Side-chain replacements in a minibinder against a bacterial S4 domain protein

The starting design was a 63-residue helical minibinder set against an RNA-binding S4 domain-containing protein from bacteria.

Target sequence: MMRIDILLKNLCLTKTRGMARKGCDTGSVKLNGGEVKASKEVHESDLIEIRYPDKVLVLRVTQLPSGQVSKKDRGDYFETVREMPLHRDSGGWNV

Starting binder: SSDEEDEEFARRIAREFARRAREQGASDEAFEDYLTFQAAIDDRMTDKVKKLIKKIYKELMAQ

All structures and binding outcomes described here were predicted from models of the complex, and none was measured.

The binder's second helix made most of the contacts. Its Asp33 formed a salt bridge with target Lys22, while Thr36 and Ala40 rested against the same target helix. Phe37 nestled among target Thr14, Met19, Gly23, Ser28 and Val29, and Gln38 hydrogen-bonded to target Ser28 and the backbone of Arg51. Further along, binder Ile41 and Asp42 lay against target Tyr52, and binder Arg44 paired with target Asp54. From the first helix, Phe9 and Ile13 met target Pro53, while Glu16 and Phe17 met target Trp93. Each variant was built from, and compared with, the best design so far.

1. The first variant put glutamate in place of binder Asp33, which lay against target Lys22 and formed a salt bridge with it. This replacement greatly weakened predicted binding, and the binder could no longer be placed with confidence. Since glutamate keeps the negative charge and adds only a methylene group, the site probably depended on the exact reach of the side chain.

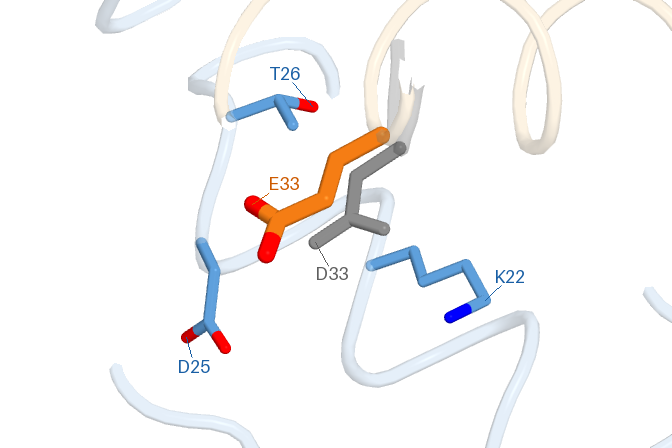
Glutamate in place of Asp33, laid onto the earlier pose near target Lys22, Asp25 and Thr26, with the old side chain gray, the new one orange and target residues blue. Dashes in these pictures mark polar contacts in a single prediction; some don't hold up in repeat predictions, and the text doesn't count them.

2. Phenylalanine went in place of binder Met45, a loop residue with no steady hold on the target. The variant was predicted to outperform the starting design and became the best design so far. Phe45 packed against target Pro53, which binder Gln38 ceased to touch, and binder Asp42 no longer sat close to the like charge of target Asp54. Aromatic rings stack well on proline, which likely explained the gain, perhaps helped by the reduced repulsion.

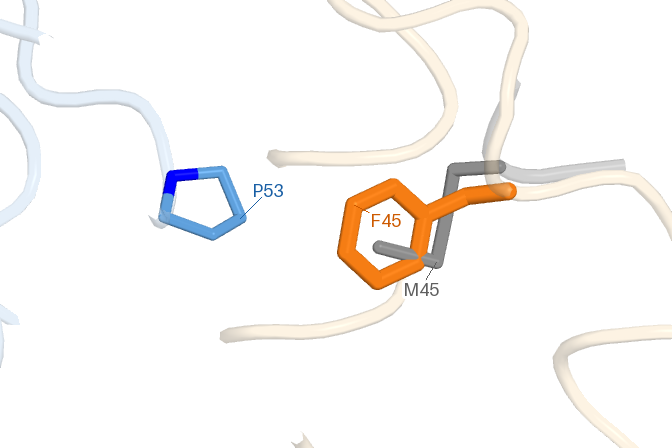
Phenylalanine in place of Met45, with target Pro53.

3. Glutamine in place of binder Arg12 was combined with alanine in place of Phe31. The arginine had only grazed target Asp54, and the phenylalanine target Trp93 and Val95. Here predicted binding fell steeply, and no reliable binding position emerged. Such light contacts did not explain the loss. Removing a large ring may have disturbed the binder's own packing, but neither replacement was tested alone.

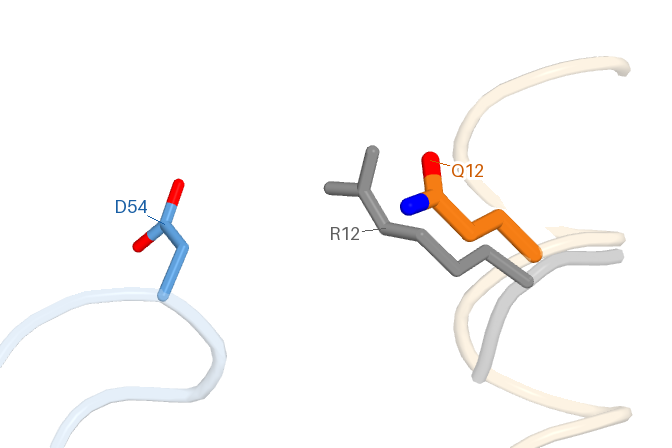
Glutamine in place of Arg12, overlaid on the earlier pose with target Asp54.

4. Glutamate was put in place of binder Thr36, which rested on target Lys22. For this variant, the computed strength of binding shrank. Glu36 only brushed target Met19 and Lys22, and a new hydrogen bond from binder Arg20 to the backbone of target Thr26 did not compensate. An acid near a lysine might have paired with it, but no salt bridge formed, and the compact threonine apparently fitted better.

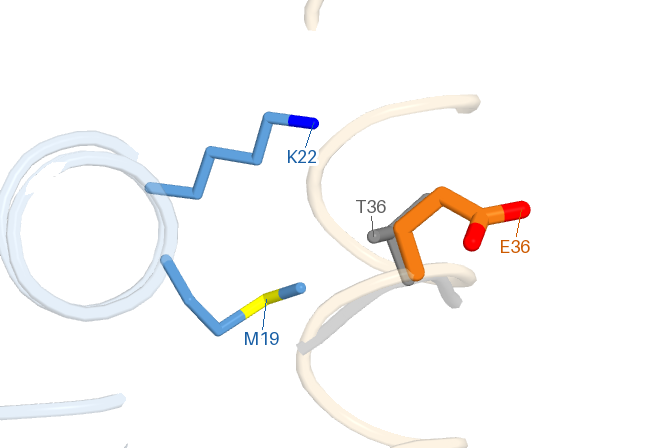
Glutamate in place of Thr36, with target Met19 and Lys22.

5. This variant carried lysine in place of binder Ala26, which touched target Val95, and arginine in place of Phe45, which covered target Pro53. Introducing the pair sharply lowered predicted affinity and left the binder's position uncertain. Losing the ring on the proline was a plausible cause, although a contribution from the lysine could not be excluded.

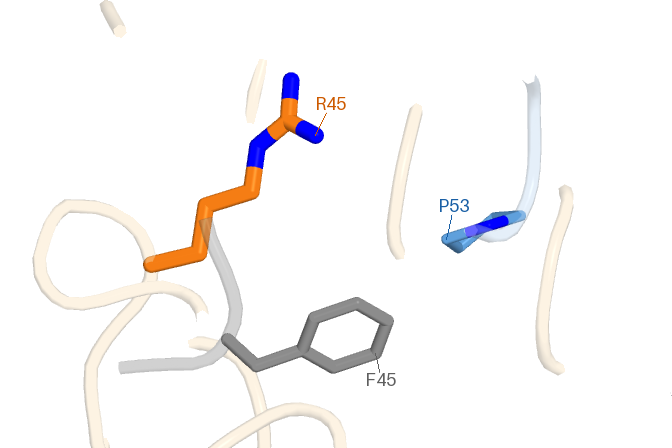
Arginine in place of Phe45, overlaid on the earlier pose with target Pro53.

6. Proline went in place of binder Thr36, the mid-helix residue lying against target Lys22. The replacement severely weakened modelled binding, and no convincing complex formed. Proline lacks the backbone hydrogen that a helix needs for its internal bonding, so it probably distorted the segment carrying Asp33, Phe37 and Gln38.

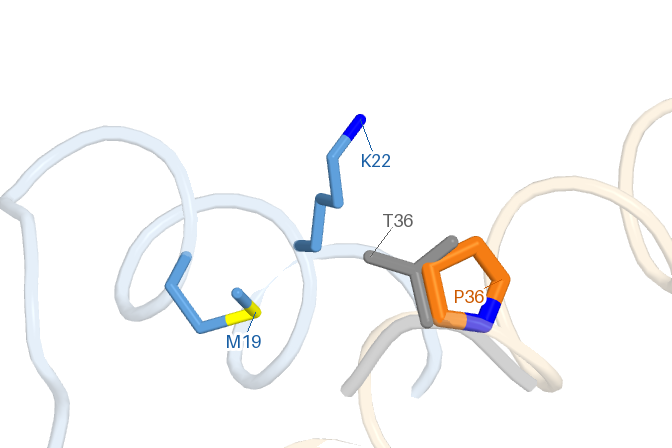
Proline in place of Thr36, overlaid on the earlier pose with target Met19 and Lys22.

7. Isoleucine in place of binder Asp33, the partner of target Lys22, was joined by asparagine in place of Tyr34, which packed on target Trp93. In the prediction, this binder fell far short of the best design so far and found no dependable position. Isoleucine cannot form a salt bridge, and asparagine offers much less packing surface than tyrosine. Either loss could have been responsible.

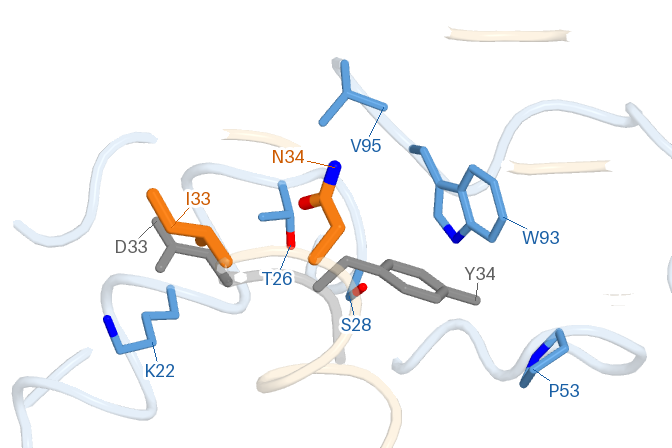
Isoleucine in place of Asp33 and asparagine in place of Tyr34, overlaid on the earlier pose with target residues including Lys22, Thr26 and Trp93.

8. Glutamate was put in place of binder Gln24, which made only glancing contact with target Val95. Here predicted binding held about steady, and the replacement was not kept. Glu24 made no lasting contact, while binder Glu16 came to rest on target Val95. The position seemed too peripheral for its charge to matter much.

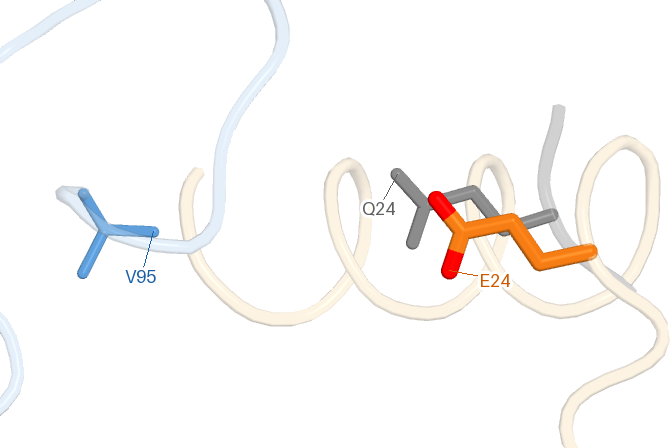
Glutamate in place of Gln24, with target Val95.

9. Histidine went in place of binder Asp33, the acid paired with target Lys22. For this variant, the expected strength of binding dropped drastically, and the model could not settle on a placement. A bulkier, mostly uncharged ring presumably matched neither the shape nor the charge required beside the lysine.

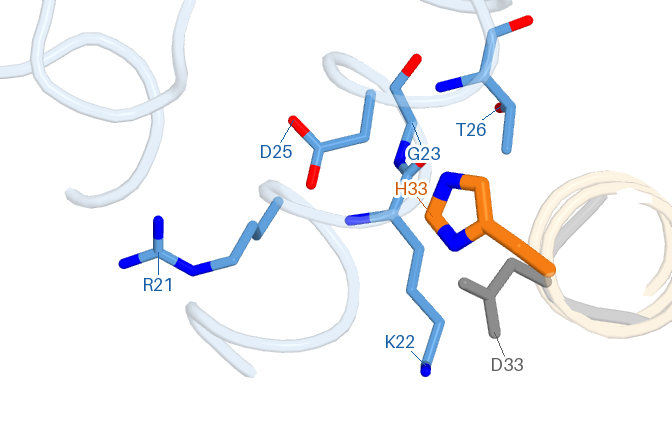
Histidine in place of Asp33, overlaid on the earlier pose with target residues including Lys22, Asp25 and Thr26.

10. Tyrosine was put in place of binder Phe37, whose ring was surrounded by target Thr14, Met19, Gly23, Ser28 and Val29. Introducing it greatly lowered predicted affinity, with no trustworthy complex to inspect. The only addition was a hydroxyl group at the tip of the ring. The pocket likely had no room for that group, or no hydrogen-bonding partner to offset burying it.

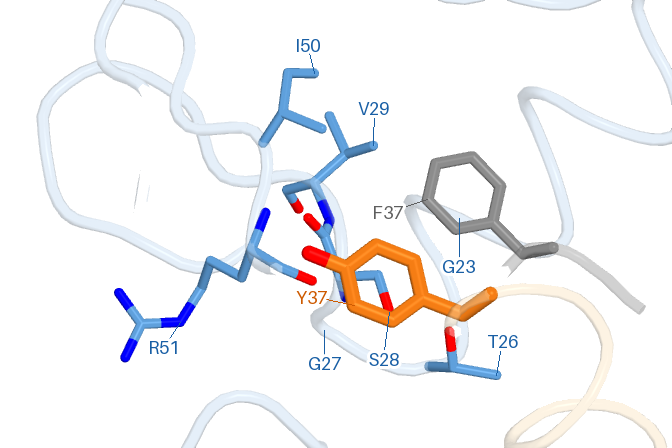
Tyrosine in place of Phe37, overlaid on the earlier pose with target residues including Gly23, Ser28, Val29 and Ile50.

11. Serine in place of binder Asp33 accompanied valine in place of Ile41. The old residues had engaged target Lys22 and Tyr52, respectively. Together the replacements greatly weakened computed binding and left the binder without a well-defined position. Serine gave up the charge at an already sensitive site, which may have been enough, so the effect of shortening Ile41 remained unknown.

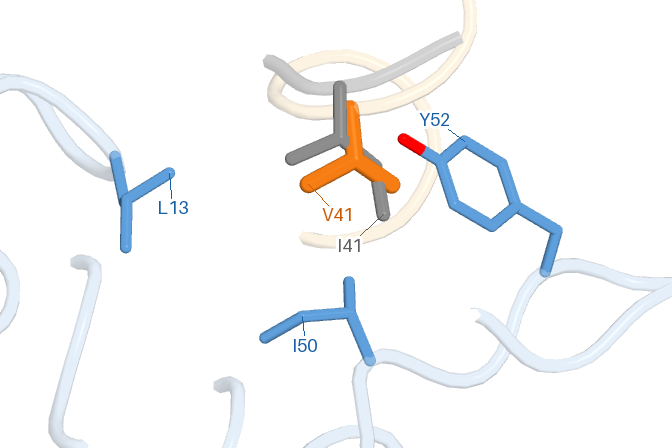
Valine in place of Ile41, overlaid on the earlier pose with target Leu13, Ile50 and Tyr52.

12. This binder had valine in place of Arg20, tyrosine in place of Phe37 and asparagine in place of Arg44. Those residues had respectively packed on target Trp93, filled the pocket beside target Gly23 and paired with target Asp54. The variant was predicted to perform far below the best design so far, and its placement was unreliable. Tyr37 alone had produced such a loss, so little could be learned about the other two replacements.

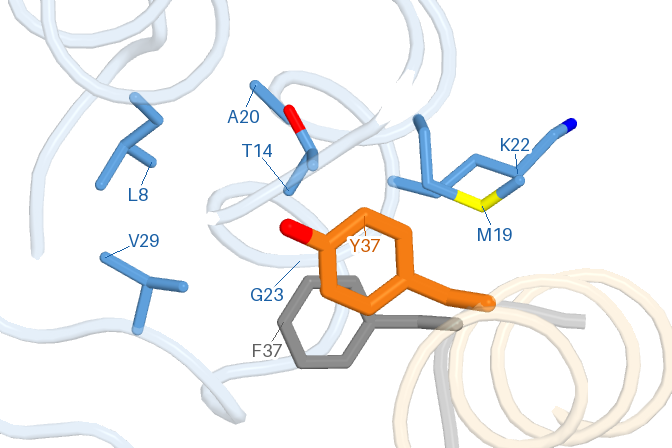
Tyrosine in place of Phe37, overlaid on the earlier pose with target residues including Thr14, Met19, Gly23 and Val29.

13. Valine in place of binder Phe9, which lay on target Pro53, was combined with aspartate in place of Arg20, which lay on target Trp93. Here modelled binding declined sharply, and no credible arrangement of the two proteins remained. Both new side chains were shorter and one reversed a charge, so the first helix may have lost its grip, though the two effects were not separated.

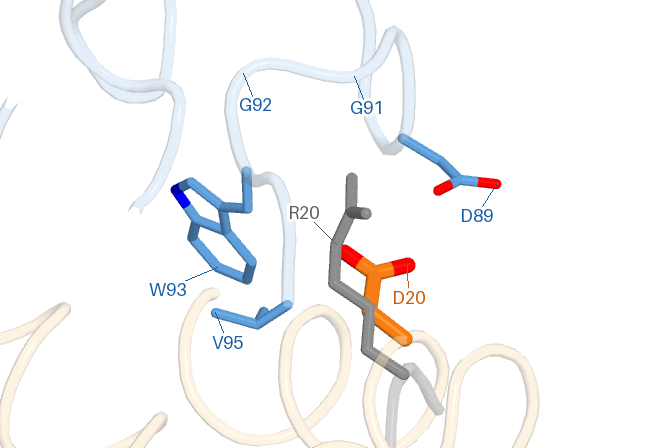
Aspartate in place of Arg20, overlaid on the earlier pose with target residues including Asp89, Trp93 and Val95.

14. Asparagine went in place of binder Asp33, the salt-bridge partner of target Lys22. For this variant, the predicted strength of binding shrank greatly, and the binder's position was again in doubt. Asparagine keeps nearly the same shape without the charge, whereas glutamate had kept the charge with a longer reach. Taken together, they suggested that this site needed both a negative charge and a short side chain.

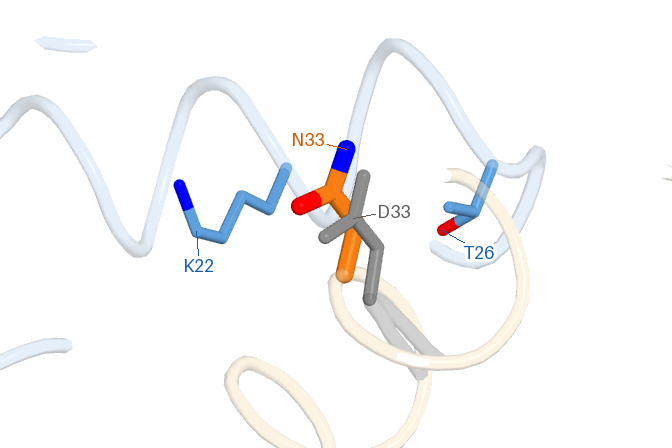
Asparagine in place of Asp33, with target Lys22 and Thr26.

15. Asparagine in place of binder Asp42, which touched target Tyr52, came with methionine in place of Arg44, which paired with target Asp54. Introducing both lowered the binder's expected affinity. Asn42 still packed on the tyrosine, but Met44 made no steady contact. The lost salt bridge was the likelier cause, although no variant isolated it.

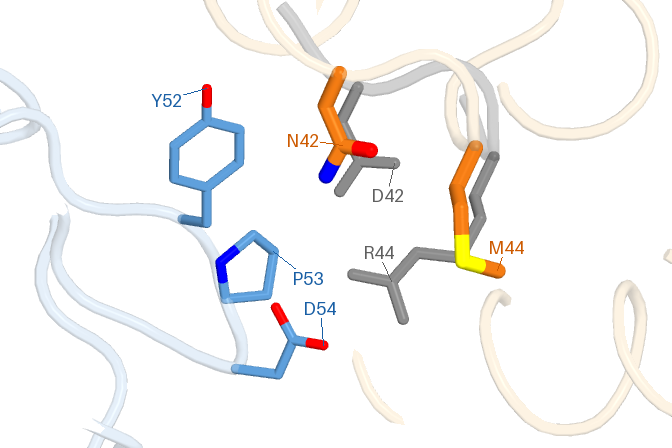
Asparagine in place of Asp42 and methionine in place of Arg44, with target Tyr52, Pro53 and Asp54.

16. Valine went in place of binder Ile13, which packed on target Pro53, and arginine in place of Ala26, which touched target Val95. The pair strengthened predicted binding, and this variant became the best design so far. Val13 met both Pro53 and Trp93 of the target, and Arg26 hydrogen-bonded to the backbone of target Val95. Target Trp93 left binder Phe17, Arg20 and Tyr34 and settled against Phe9 and Arg12, while binder Glu16 reached target Val95. The smaller valine may have made room for the tryptophan as the arginine held the target's tail, but neither could be credited alone.

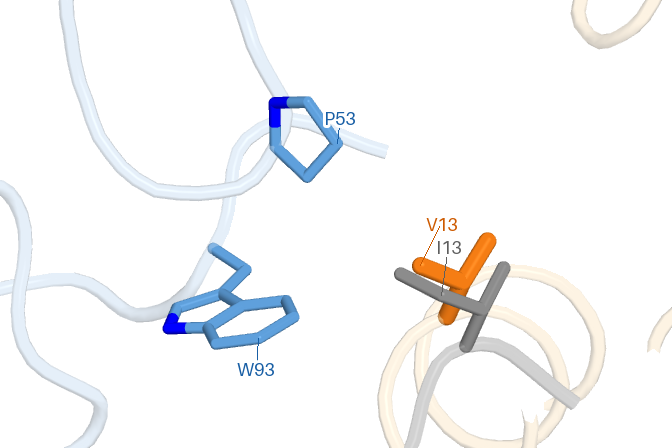
Valine in place of Ile13, with target Pro53 and Trp93.

17. This binder carried tyrosine in place of Phe17, histidine in place of Ala30 and tryptophan in place of Tyr34. Phe17 had packed on target Val95, Ala30 had grazed target Thr26, and Tyr34 had contacted both. The variant was predicted to outperform the best design so far and took its place. His30 and Trp34 both packed on target Thr26, while Tyr17 only skimmed target Val95. Binder Phe9 lost contact with target Pro53, as did binder Thr36 with target Met19. Fuller coverage of the threonine by two rings may have outweighed these losses, though the gain belonged to the three replacements together.

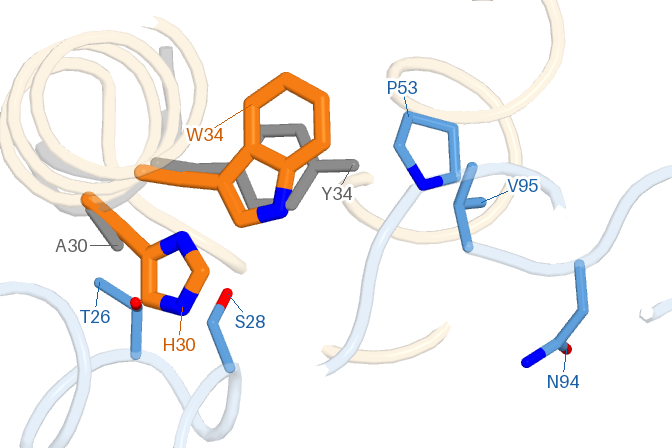
Histidine in place of Ala30 and tryptophan in place of Tyr34, with target residues including Thr26, Ser28 and Val95.

18. Tyrosine was put in place of binder Gln38, which touched target Pro53 and hydrogen-bonded to target Ser28 and the backbone of Arg51. Here predicted binding dropped steeply, and the binder could not be reliably positioned. A glutamine amide can donate and accept hydrogen bonds through separate atoms, an arrangement that a bulky ring with one hydroxyl probably could not reproduce.

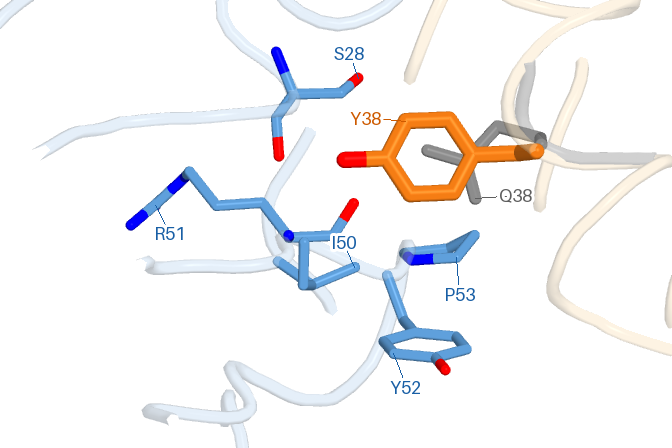
Tyrosine in place of Gln38, overlaid on the earlier pose with target residues including Ser28, Arg51 and Pro53.

The best design overall was variant 17, which carried Val13, Tyr17, Arg26, His30, Trp34 and Phe45. It was predicted to bind far better than the starting design, and its interface was modelled with confidence.

Final binder: SSDEEDEEFARRVAREYARRAREQGRSDEHFEDWLTFQAAIDDRFTDKVKKLIKKIYKELMAQ

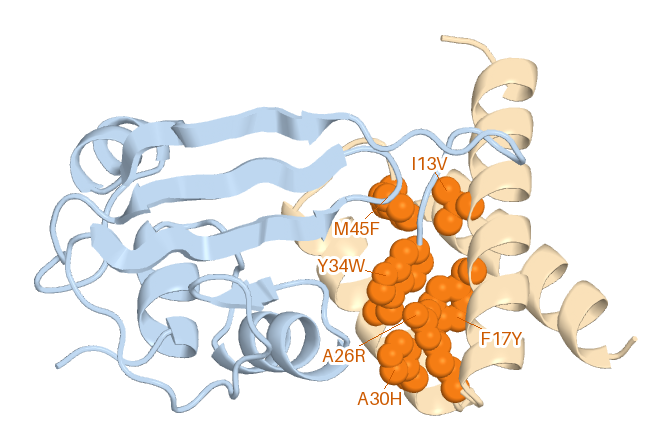
The whole final complex, with the target pale blue, the binder pale orange and side chains that differ from the start as orange spheres.

The predictions favored a binder anchored by three exact fits on its second helix: a short, charged aspartate at 33 against target Lys22, phenylalanine at 37 in the pocket formed by target Thr14, Gly23, Ser28, Val29 and Ile50, and glutamine at 38 bonding to target Ser28 and the Arg51 backbone. Around these, they favored a compact threonine at 36 and an aromatic ring at 45 over target Pro53. Support was less direct, coming from combined replacements, for arginine at 44 opposite target Asp54, rings at 30 and 34 over target Thr26, and valine at 13 beside target Pro53 and Trp93. Arginine at 26 arrived with that valine, but its hydrogen bond was not among the final model's steady contacts.

The replacements to avoid, on these predictions, were those that altered the length or charge of Asp33, added a hydroxyl to Phe37, put a bulky ring at 38, or placed glutamate or proline at 36. The computed gains came instead from reshaping the contacts around the anchors while leaving the anchors themselves intact.